The target was the Trichogramma protein-lysine N-methyltransferase TBRA_LOCUS5846, or possibly one domain of it.

Target sequence: MENYDDDVPTLSAETLLALQQFYDERNEQIEKFNLDVKNATTEIKFEENWQLSQFWYDETTIRELSQACINACPPGGSIALISCPSLYQATEKIRGDRTVKLFEFDTRFAVFGEDFVKYDYNSPKEISQKHIGAFDVVVCDPPFLSQECLSKTSTTVKLLSKGKIVLCTGAVMNEEAEKCLKVKKCIFEPHHEHNLGNEFWCYANFDFDSCFEGSQQKS

Starting minibinder sequence: SERRRRTAEGLREMAEIVEEFLRDGDKIPYSYFIHQFREVGHKYPEVKKWADLMVAIFQIAGRITREELVEDMKNVLKFLERKLRELQ

Backbone model:
Amino acid sequence: MENYDDDVPTLSAETLLALQQFYDERNEQIEKFNLDVKNATTEIKFEENWQLSQFWYDETTIRELSQACINACPPGGSIALISCPSLYQATEKIRGDRTVKLFEFDTRFAVFGEDFVKYDYNSPKEISQKHIGAFDVVVCDPPFLSQECLSKTSTTVKLLSKGKIVLCTGAVMNEEAEKCLKVKKCIFEPHHEHNLGNEFWCYANFDFDSCFEGSQQKS
Amino acid sequence: SERRRRTAEGLREMAEIVEEFLRDGDKIPYSYFIHQFREVGHKYPEVKKWADLMVAIFQIAGRITREELVEDMKNVLKFLERKLRELQ
């Protein structure tokens, strides 16, 4: 009882250890990011800043995009979110009977429990057998604006997808998006909370725009 | 004071979130609670350090058992209630 502090709740030893490990890991990730920025191209710097600072599309984009993804997914179906953790919370709130999985590299998102799947785009085929062909709707937002990252992410998308693919990435990737996933620009355009410089588009291989009307699904 | 009143409001909102977890948390994703605590910390800077701690706890919830998380949240609720009493 030497260092009792009335300004902190009592937590279990296991929780305190996990918090310490989490903060240590976070500090190591920050140090690695800073080193990568020093040694890496503008592409890497842009991608990580964007991922860290723009986990939040603006509120309207998050709401409309998550609802459209739910509307595109059949009842009882499954949605995969690849490298787009900013959509998870909104999608979960409205998912109803759908399953939602987040495939994400950043282990801080492991707080989403069983919905979190650790995923590294550099190992695009390291996918559990249970997830192969399991997802009615696959939504991806590749972490880098590069042909390599999009190509590798596309490999994973094709393994997971039953057919419906949604891609959110830079407008500059338009030709590569069509080559990799046979997707075309939607009328819907995602927007970020802060202006990040690069124009961002939504692409799909199906009539995704009709899912944004927010209307009741009639059967 | 205004700071005292805002601190009490923030603590009450945090307690309501913890109570929701203890009541219905097995039916609600952890990401919902992360969002709720972040919102309280933004709205009430006076309690942000505690709200940030709750966010961190839910960020590591997959590394501990659910029983451990529930026990921690019961202790957090006791802590929040004690802080509220100290402001009265």
């Amino acid at each position: 009882m030497e260092n009792y502090d009335d300004d902190v709740p009592t937590l279990s030893a296991e929780t305190l250890l996990a918090l310490q490990q989490f903060y240590d890991e976070r500090n190591e990730q920050i140090e690695k990011f800073n080193l990568d920025v020093k040694n890496a191209t503008t592409e890497i710097k842009f991608e990580e800043n964007w991922q860290l600072s723009q986990f939040w599309y603006d509120e309207t984009t998050i709401r409309e995009l998550s609802q459209a993804c739910i509307n595109a997914c059949p009842p009882g179906g499954s949605i995969a979110l690849i490298s787009c953790p900013s959509l998870y919370q909104a999608t979960e709130k409205i998912r109803g009977d759908r399953t939602v999985k987040l495939f994400e590299f950043d282990t801080r998102f492991a707080v989403f429990g069983e919905d979190f799947v650790k995923y590294d785009y550099n190992s695009p085929k390291e996918i559990s057998q249970k997830h192969i062909g399991a997802f009615d709707v696959v939504v991806c937002d590749p972490p880098f604006l590069s042909q390599e990252c999009l190509s590798k992410t596309s490999t994973t998308v094709k393994l997971l997808s039953k057919g419906k693919i949604v891609l959110c990435t830079g407008a500059v990737m338009n030709e590569e998006a069509e080559k990799c996933l046979k997707v075309k620009k939607c009328i819907f355009e995602p927007h970020h909370e802060h202006n990040l410089g690069n124009e961002f588009w939504c692409y799909a291989n199906f009539d995704f725009d009709s899912c944004f009307e927010g209307s009741q699904q009639k059967s | 004071s205004e700071r005292r009143r805002r601190t009490a409001e923030g603590l009450r909102e945090m307690a309501e979130i913890v109570e929701e977890f203890l009541r219905d948390g097995d039916k609600i994703p952890y990401s919902y609670f992360i969002h709720q605590f972040r919102e309280v910390g933004h709205k009430y800077p006076e309690v942000k350090k505690w709200a940030d701690l709750m966010v961190a706890i839910f960020q590591i919830a997959g590394r501990i058992t659910r029983e451990e998380l529930v026990e921690d949240m019961k202790n957090v609720l006791k802590f929040l209630e004690r802080k509220l009493r100290e402001l009265q």

All structures, and all gains, losses and ties in binding, were computed rather than measured.

The first mutant carried P29->N, at a binder loop residue with no stable target contact. Compared with the starting design, it showed essentially no change in predicted affinity. It could not be placed reliably on the target, so its contacts were uncertain, and the swap was dropped.

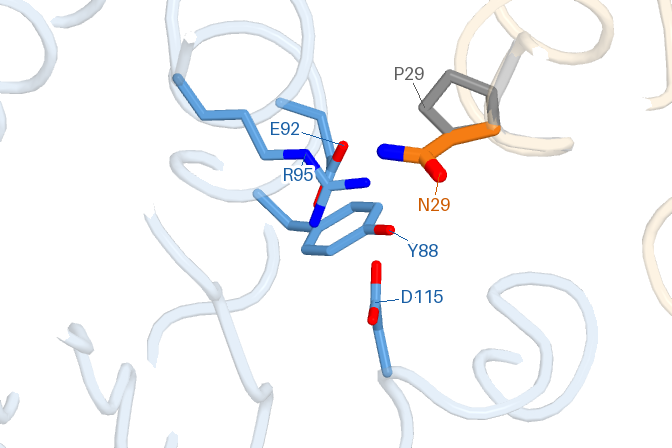
P29->N overlaid on the earlier pose near target Y88, E92, R95 and D115, with the old side chain gray, the new one orange and target residues blue. Each close-up shows one of several predicted models, with close polar atoms joined by dashes; only those that persist from model to model count as bonds in the text.

R38->A replaced a helix 2 arginine that had no consistent contact. Modeling suggested that the binder gained a great deal of affinity. A38 packed on target Q51, the binder's D52 backbone hydrogen-bonded to Q51, and binder H42 reached target Y121 and N122. Removing the long, charged side chain probably let helix 2 settle against the target. This became the best design so far.

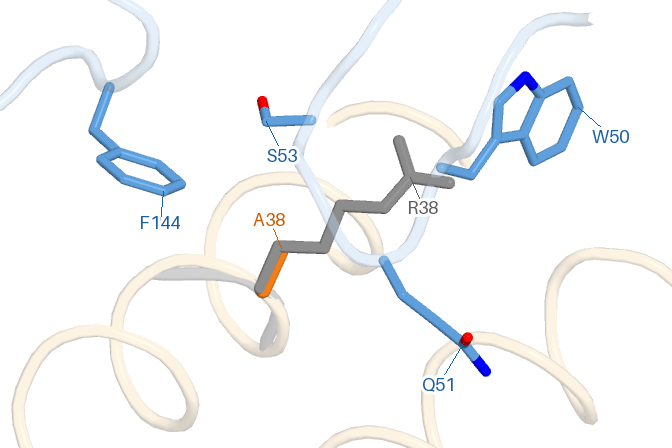
R38->A near target W50, Q51, S53 and F144, with the old binder overlaid on the new pose.

E13->K and Q36->A changed noncontacting residues in helices 1 and 2. Together they boosted predicted binding, and both were kept. Neither new residue touched the target, although binder A56 now packed on target Y23 and binder Q59 hydrogen-bonded to target Q51. The effect seemed indirect and could not be assigned to either swap.

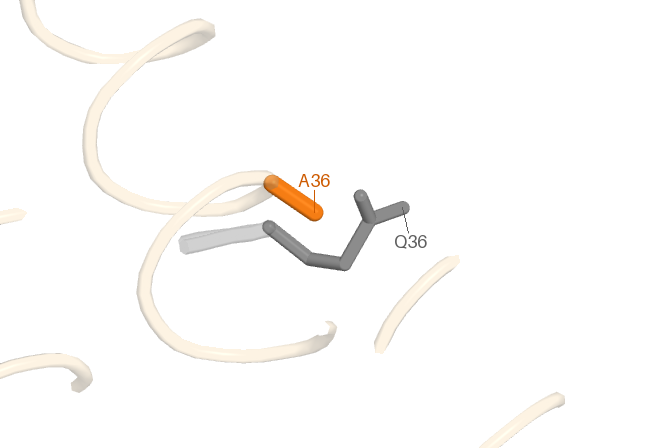
Q36->A, with no target residue close enough to draw.

D72->M and F79->Y came together in helix 4. D72 had packed on target L11 and T15 and hydrogen-bonded to T15 and the S12 backbone, while F79 had lain on target D7, V8 and P9. With these swaps, modeled recognition deteriorated, and both were discarded. Y79 added hydrogen bonds to the target backbone, but M72 kept only the packing, and binder I57 lost target L11 and L19. The new bonds may not have repaid these losses.

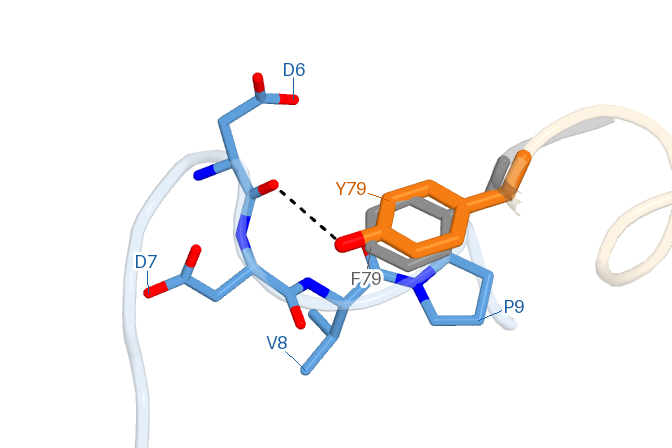
F79->Y beside target D6, D7, V8 and P9.

H35->N altered a helix 2 residue that hydrogen-bonded to target S53 and packed on F55. Against the best design so far, the mutant showed a gain in predicted affinity and took its place. N35 retained the S53 bond, added bonds to the backbone of target P143 and L145, and packed on F144. The compact amide, both donor and acceptor, apparently fitted this loop better than a ring.

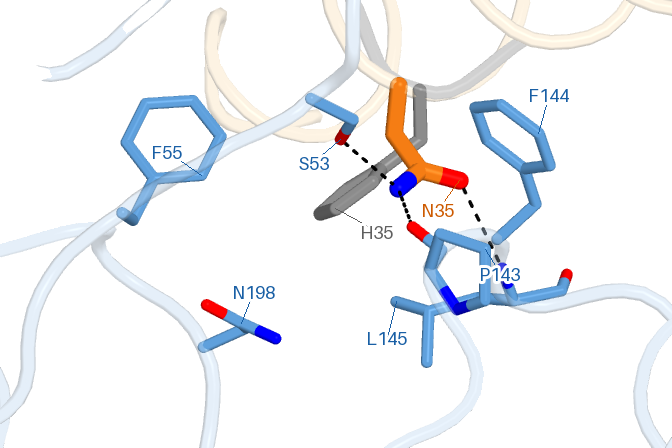
H35->N among target S53, F55, P143, F144, L145 and N198.

D72->P revisited the aspartate bonded to target S12 and T15. Modeling suggested a large loss of affinity, so D72 stayed. Proline only grazed target L11 and T15, and binder R63 and E68 lost packing nearby. Like methionine, it failed to reproduce the hydrogen bonds, and it may also have distorted helix 4.

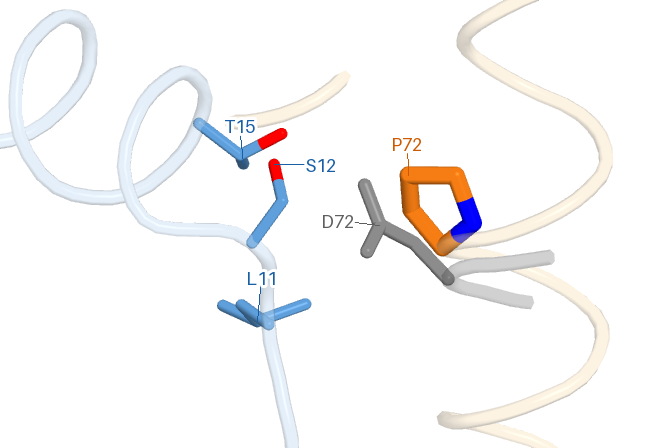
D72->P beside target L11, S12 and T15.

K49->N replaced a helix 3 lysine that formed a salt bridge with target D7. The swap did not appreciably alter predicted binding and was not kept. N49 bonded to the target D5 backbone, and binder R3 reached target M1 and E2, while binder R82 lost target D6. These exchanges may have balanced out.

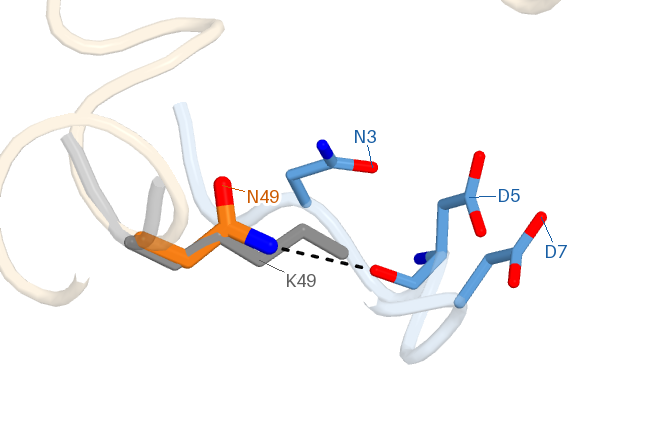
K49->N near target N3, D5 and D7.

The next mutant combined I60->F and R82->N. I60, in helix 3, had packed on target A18, L19 and F22, and R82, in helix 4, had held target D6 through a salt bridge and a backbone hydrogen bond. Predicted recognition worsened, and the pair was dropped. F60 additionally reached target T15, but N82 contacted nothing and binder A56, I57 and Q59 each lost a contact. Crowding by the ring, the missing charge, or both could have been responsible.

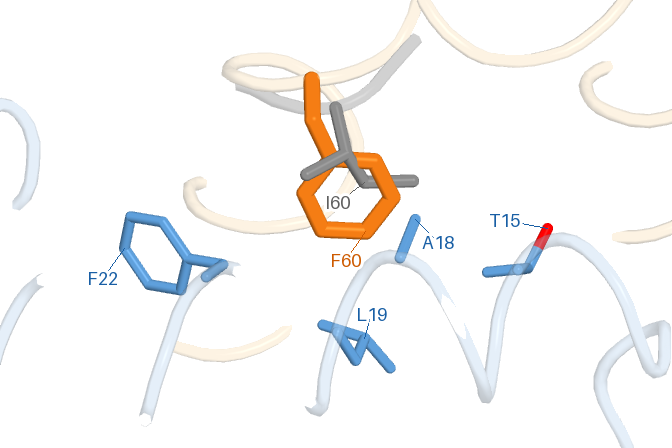
I60->F against target T15, A18, L19 and F22.

H42->V was paired with D52->Q. H42, in helix 2, had packed on target F105, Y121 and F144 and hydrogen-bonded to D120, while D52, in helix 3, had contacted target Q51. Relative to the best design so far, the mutant showed a large loss of predicted affinity and was set aside. Q52 preserved the aspartate's contacts, whereas V42 retained only F144. Losing a polar ring among aromatic residues was the likelier cause, though it was not tested alone.

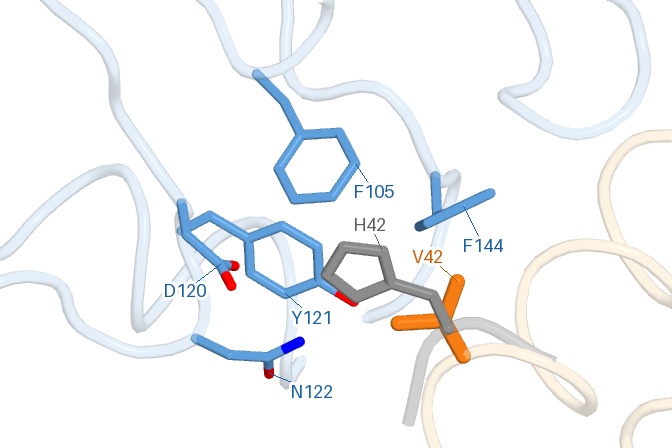
H42->V near target F105, D120, Y121, N122 and F144.

P29->G returned to the loop proline, which by now packed on target G197. Modeling suggested that the binder lost affinity, and P29 was retained. Glycine merely brushed target L196 and N198. The proline's packing had probably become useful since the neutral asparagine swap, made when it had no stable contact.

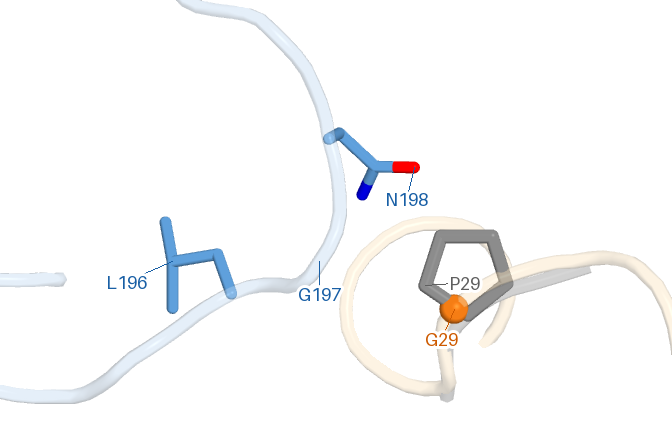
P29->G beside target L196, G197 and N198.

E39->M was combined with Q59->F. E39, in helix 2, had packed on target F144 and hydrogen-bonded to S146, despite the like charge of nearby E148. Q59, in helix 3, had packed on target F22 and W50 and bonded to Q51. The swaps sharply reduced predicted binding and were rejected. Both new side chains still packed, but neither hydrogen bond survived, suggesting that hydrophobic contact alone was not enough.

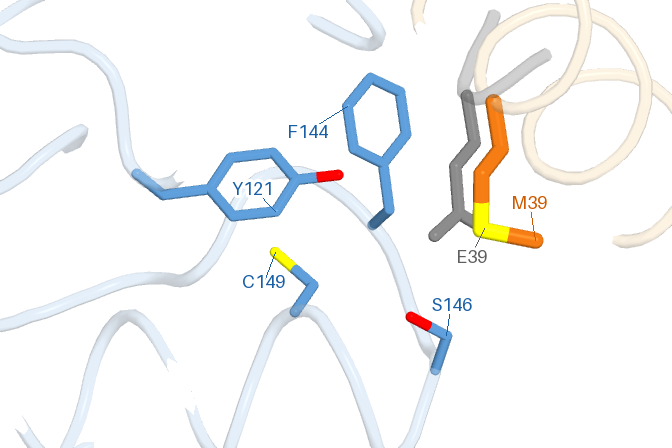
E39->M near target Y121, F144, S146 and C149.

W50->Y and A56->L both lay in binder helix 3, where W50 had bonded to the target D7 backbone and A56 had packed on target F22 and Y23. Modeled recognition declined, so neither was kept. Y50 still bonded to D7 and L56 touched the same rings, but binder I57 lost target L19. Leucine may have wedged the helices apart, although the tyrosine could also have contributed.

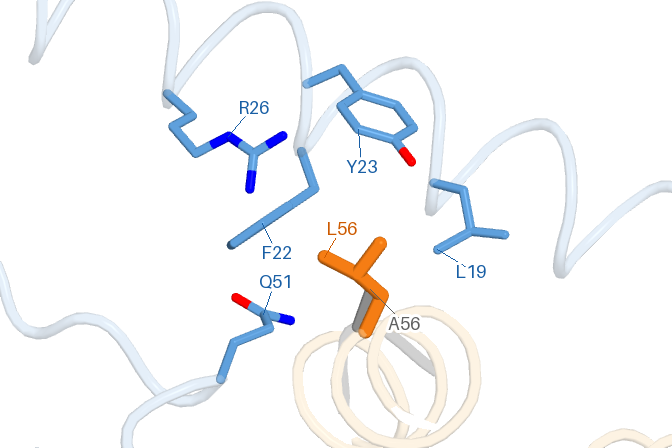
A56->L near target L19, F22, Y23, R26 and Q51.

Y30->N and M54->A replaced residues in helices 2 and 3 that had no stable target contact. The mutant showed higher predicted affinity than the best design so far, and both swaps were carried forward. Neither new residue touched the target. Binder N75 gained a bond to the target T10 backbone, but the contacts otherwise left the gain unexplained.

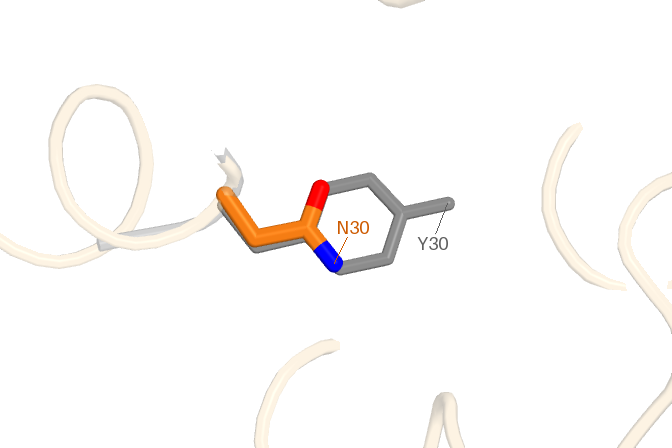
Y30->N, with no target residue within drawing range.

V55->Y enlarged a helix 3 residue packed on target W50 and Q51. Modeling suggested a steep fall in affinity, and valine stayed. Y55 bonded to the backbone of both residues, yet binder P29, S31 and I34 lost their packing on target G197, L196 and F55, respectively. The bulky ring probably pushed that end of helix 2 away.

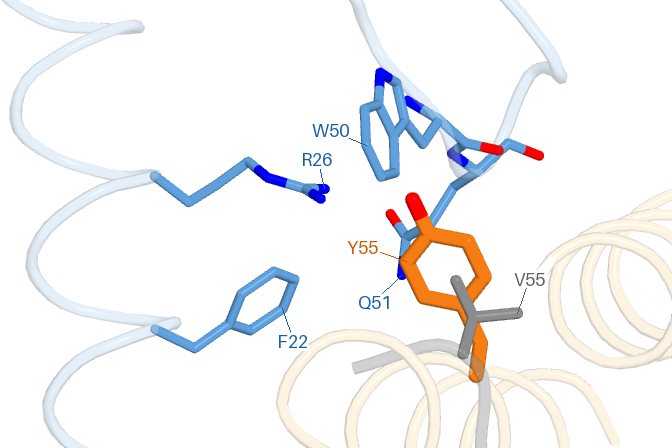
V55->Y near target F22, R26, W50 and Q51.

E39->T came with R63->Y. E39 had contacted target F144 and S146, and R63, in helix 3, had packed on target A18 and formed a salt bridge with E25. The pair greatly weakened predicted binding and was discarded. T39 kept only F144, and Y63 scarcely reached A18. Losing the hydrogen bond, the salt bridge, or both plausibly explained the drop.

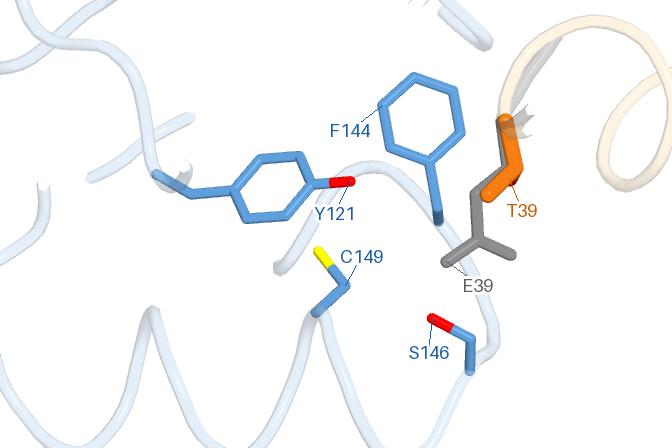
E39->T near target Y121, F144, S146 and C149.

E39->N again changed the partner of target S146, this time alongside F79->G, at the ring lying on target D7, V8 and P9. Predicted recognition deteriorated, and neither swap was adopted. N39 still packed on target F144 but bonded to Y121 instead of S146. G79 made no stable contact, and binder K49, W50 and K83 lost polar contacts with target D6 or D7. The ring may have held that stretch in place, though its role was not isolated.

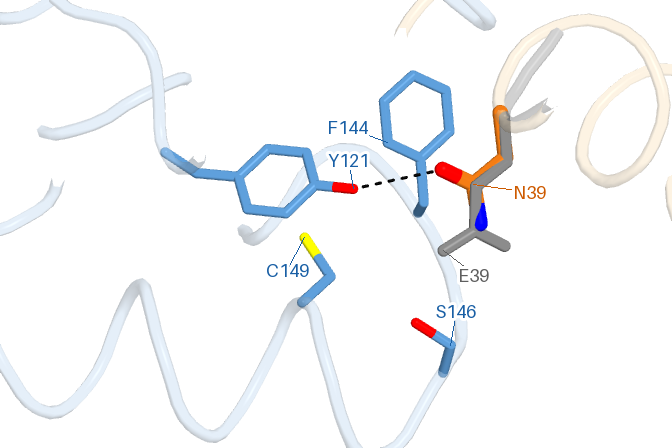
E39->N beside target Y121, F144, S146 and C149.

S31->I was paired with K49->R. S31, in helix 2, had hydrogen-bonded to target N198 and the L196 backbone, and K49 had paired with target D7. Compared with the best design so far, predicted affinity was about unchanged, and the swaps were left out. I31 packed on target F55, L196 and N198, and binder Y32 gained packing, while R49 only grazed target D5. Added packing perhaps offset the lost polar contacts.

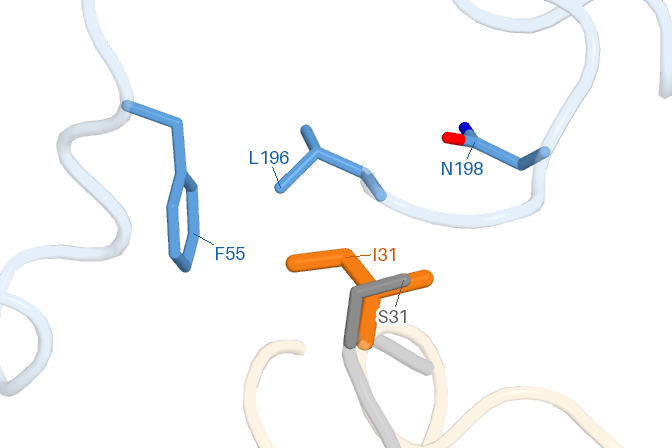
S31->I among target F55, L196 and N198.

K43->R changed a helix 2 lysine that formed a salt bridge with target E148. Modeling suggested that the binder retained about the same affinity, and K43 stayed. Arginine preserved the bridge, which probably explained the tie, although it sat near the like-charged target K152.

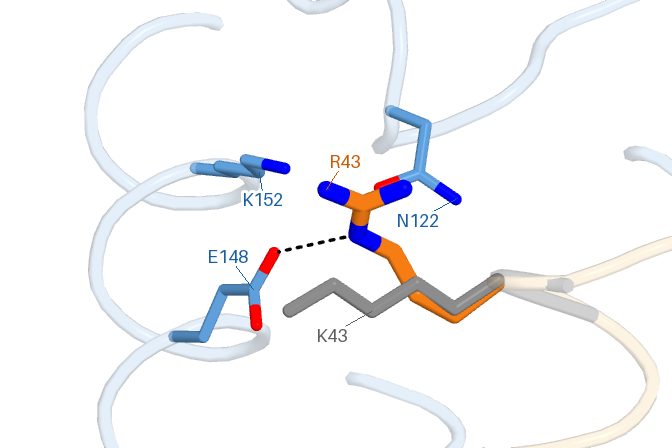
K43->R near target N122, E148 and K152.

The best design overall carried E13->K, Y30->N, H35->N, Q36->A, R38->A and M54->A. It was predicted to bind far better than the start, with a confidently modeled interface.

Final sequence: SERRRRTAEGLRKMAEIVEEFLRDGDKIPNSYFINAFAEVGHKYPEVKKWADLAVAIFQIAGRITREELVEDMKNVLKFLERKLRELQ

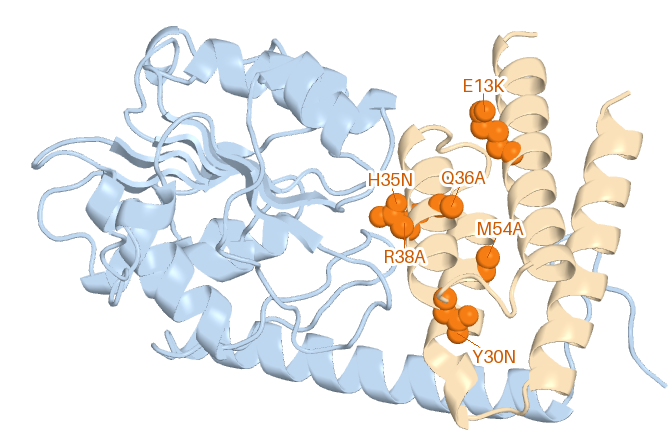
The final complex, with the target pale blue, the binder pale orange and the changed side chains as orange spheres.

Along binder helix 2, the predictions favored a small residue at 38, finally packed on target S53 and F144, and an amide at 35 bonding to S53 and the P143 and L145 backbone. Nearby, they favored proline at 29 against target G197. Evidence from paired swaps also supported histidine at 42 among the target's aromatic rings and glutamate at 39 bonded to S146. Lysine and arginine served equally at 43, opposite target E148.

Along helices 3 and 4, the models favored compact hydrophobic residues at 55, 56, 57 and 60 against target L11, L19, F22, Y23 and W50, and a ring at 79 over target P9. They also favored the polar links from binder Q59 to target Q51, R63 to E25, and D72 to S12 and T15, although only 55 and 72 were tested singly in this group. The salt bridge at 49 appeared dispensable. The changes to avoid, by these predictions, were bulk at closely packed positions, proline at 72, and giving up the polar links at 39, 42, 59, 63 or 72 for packing alone.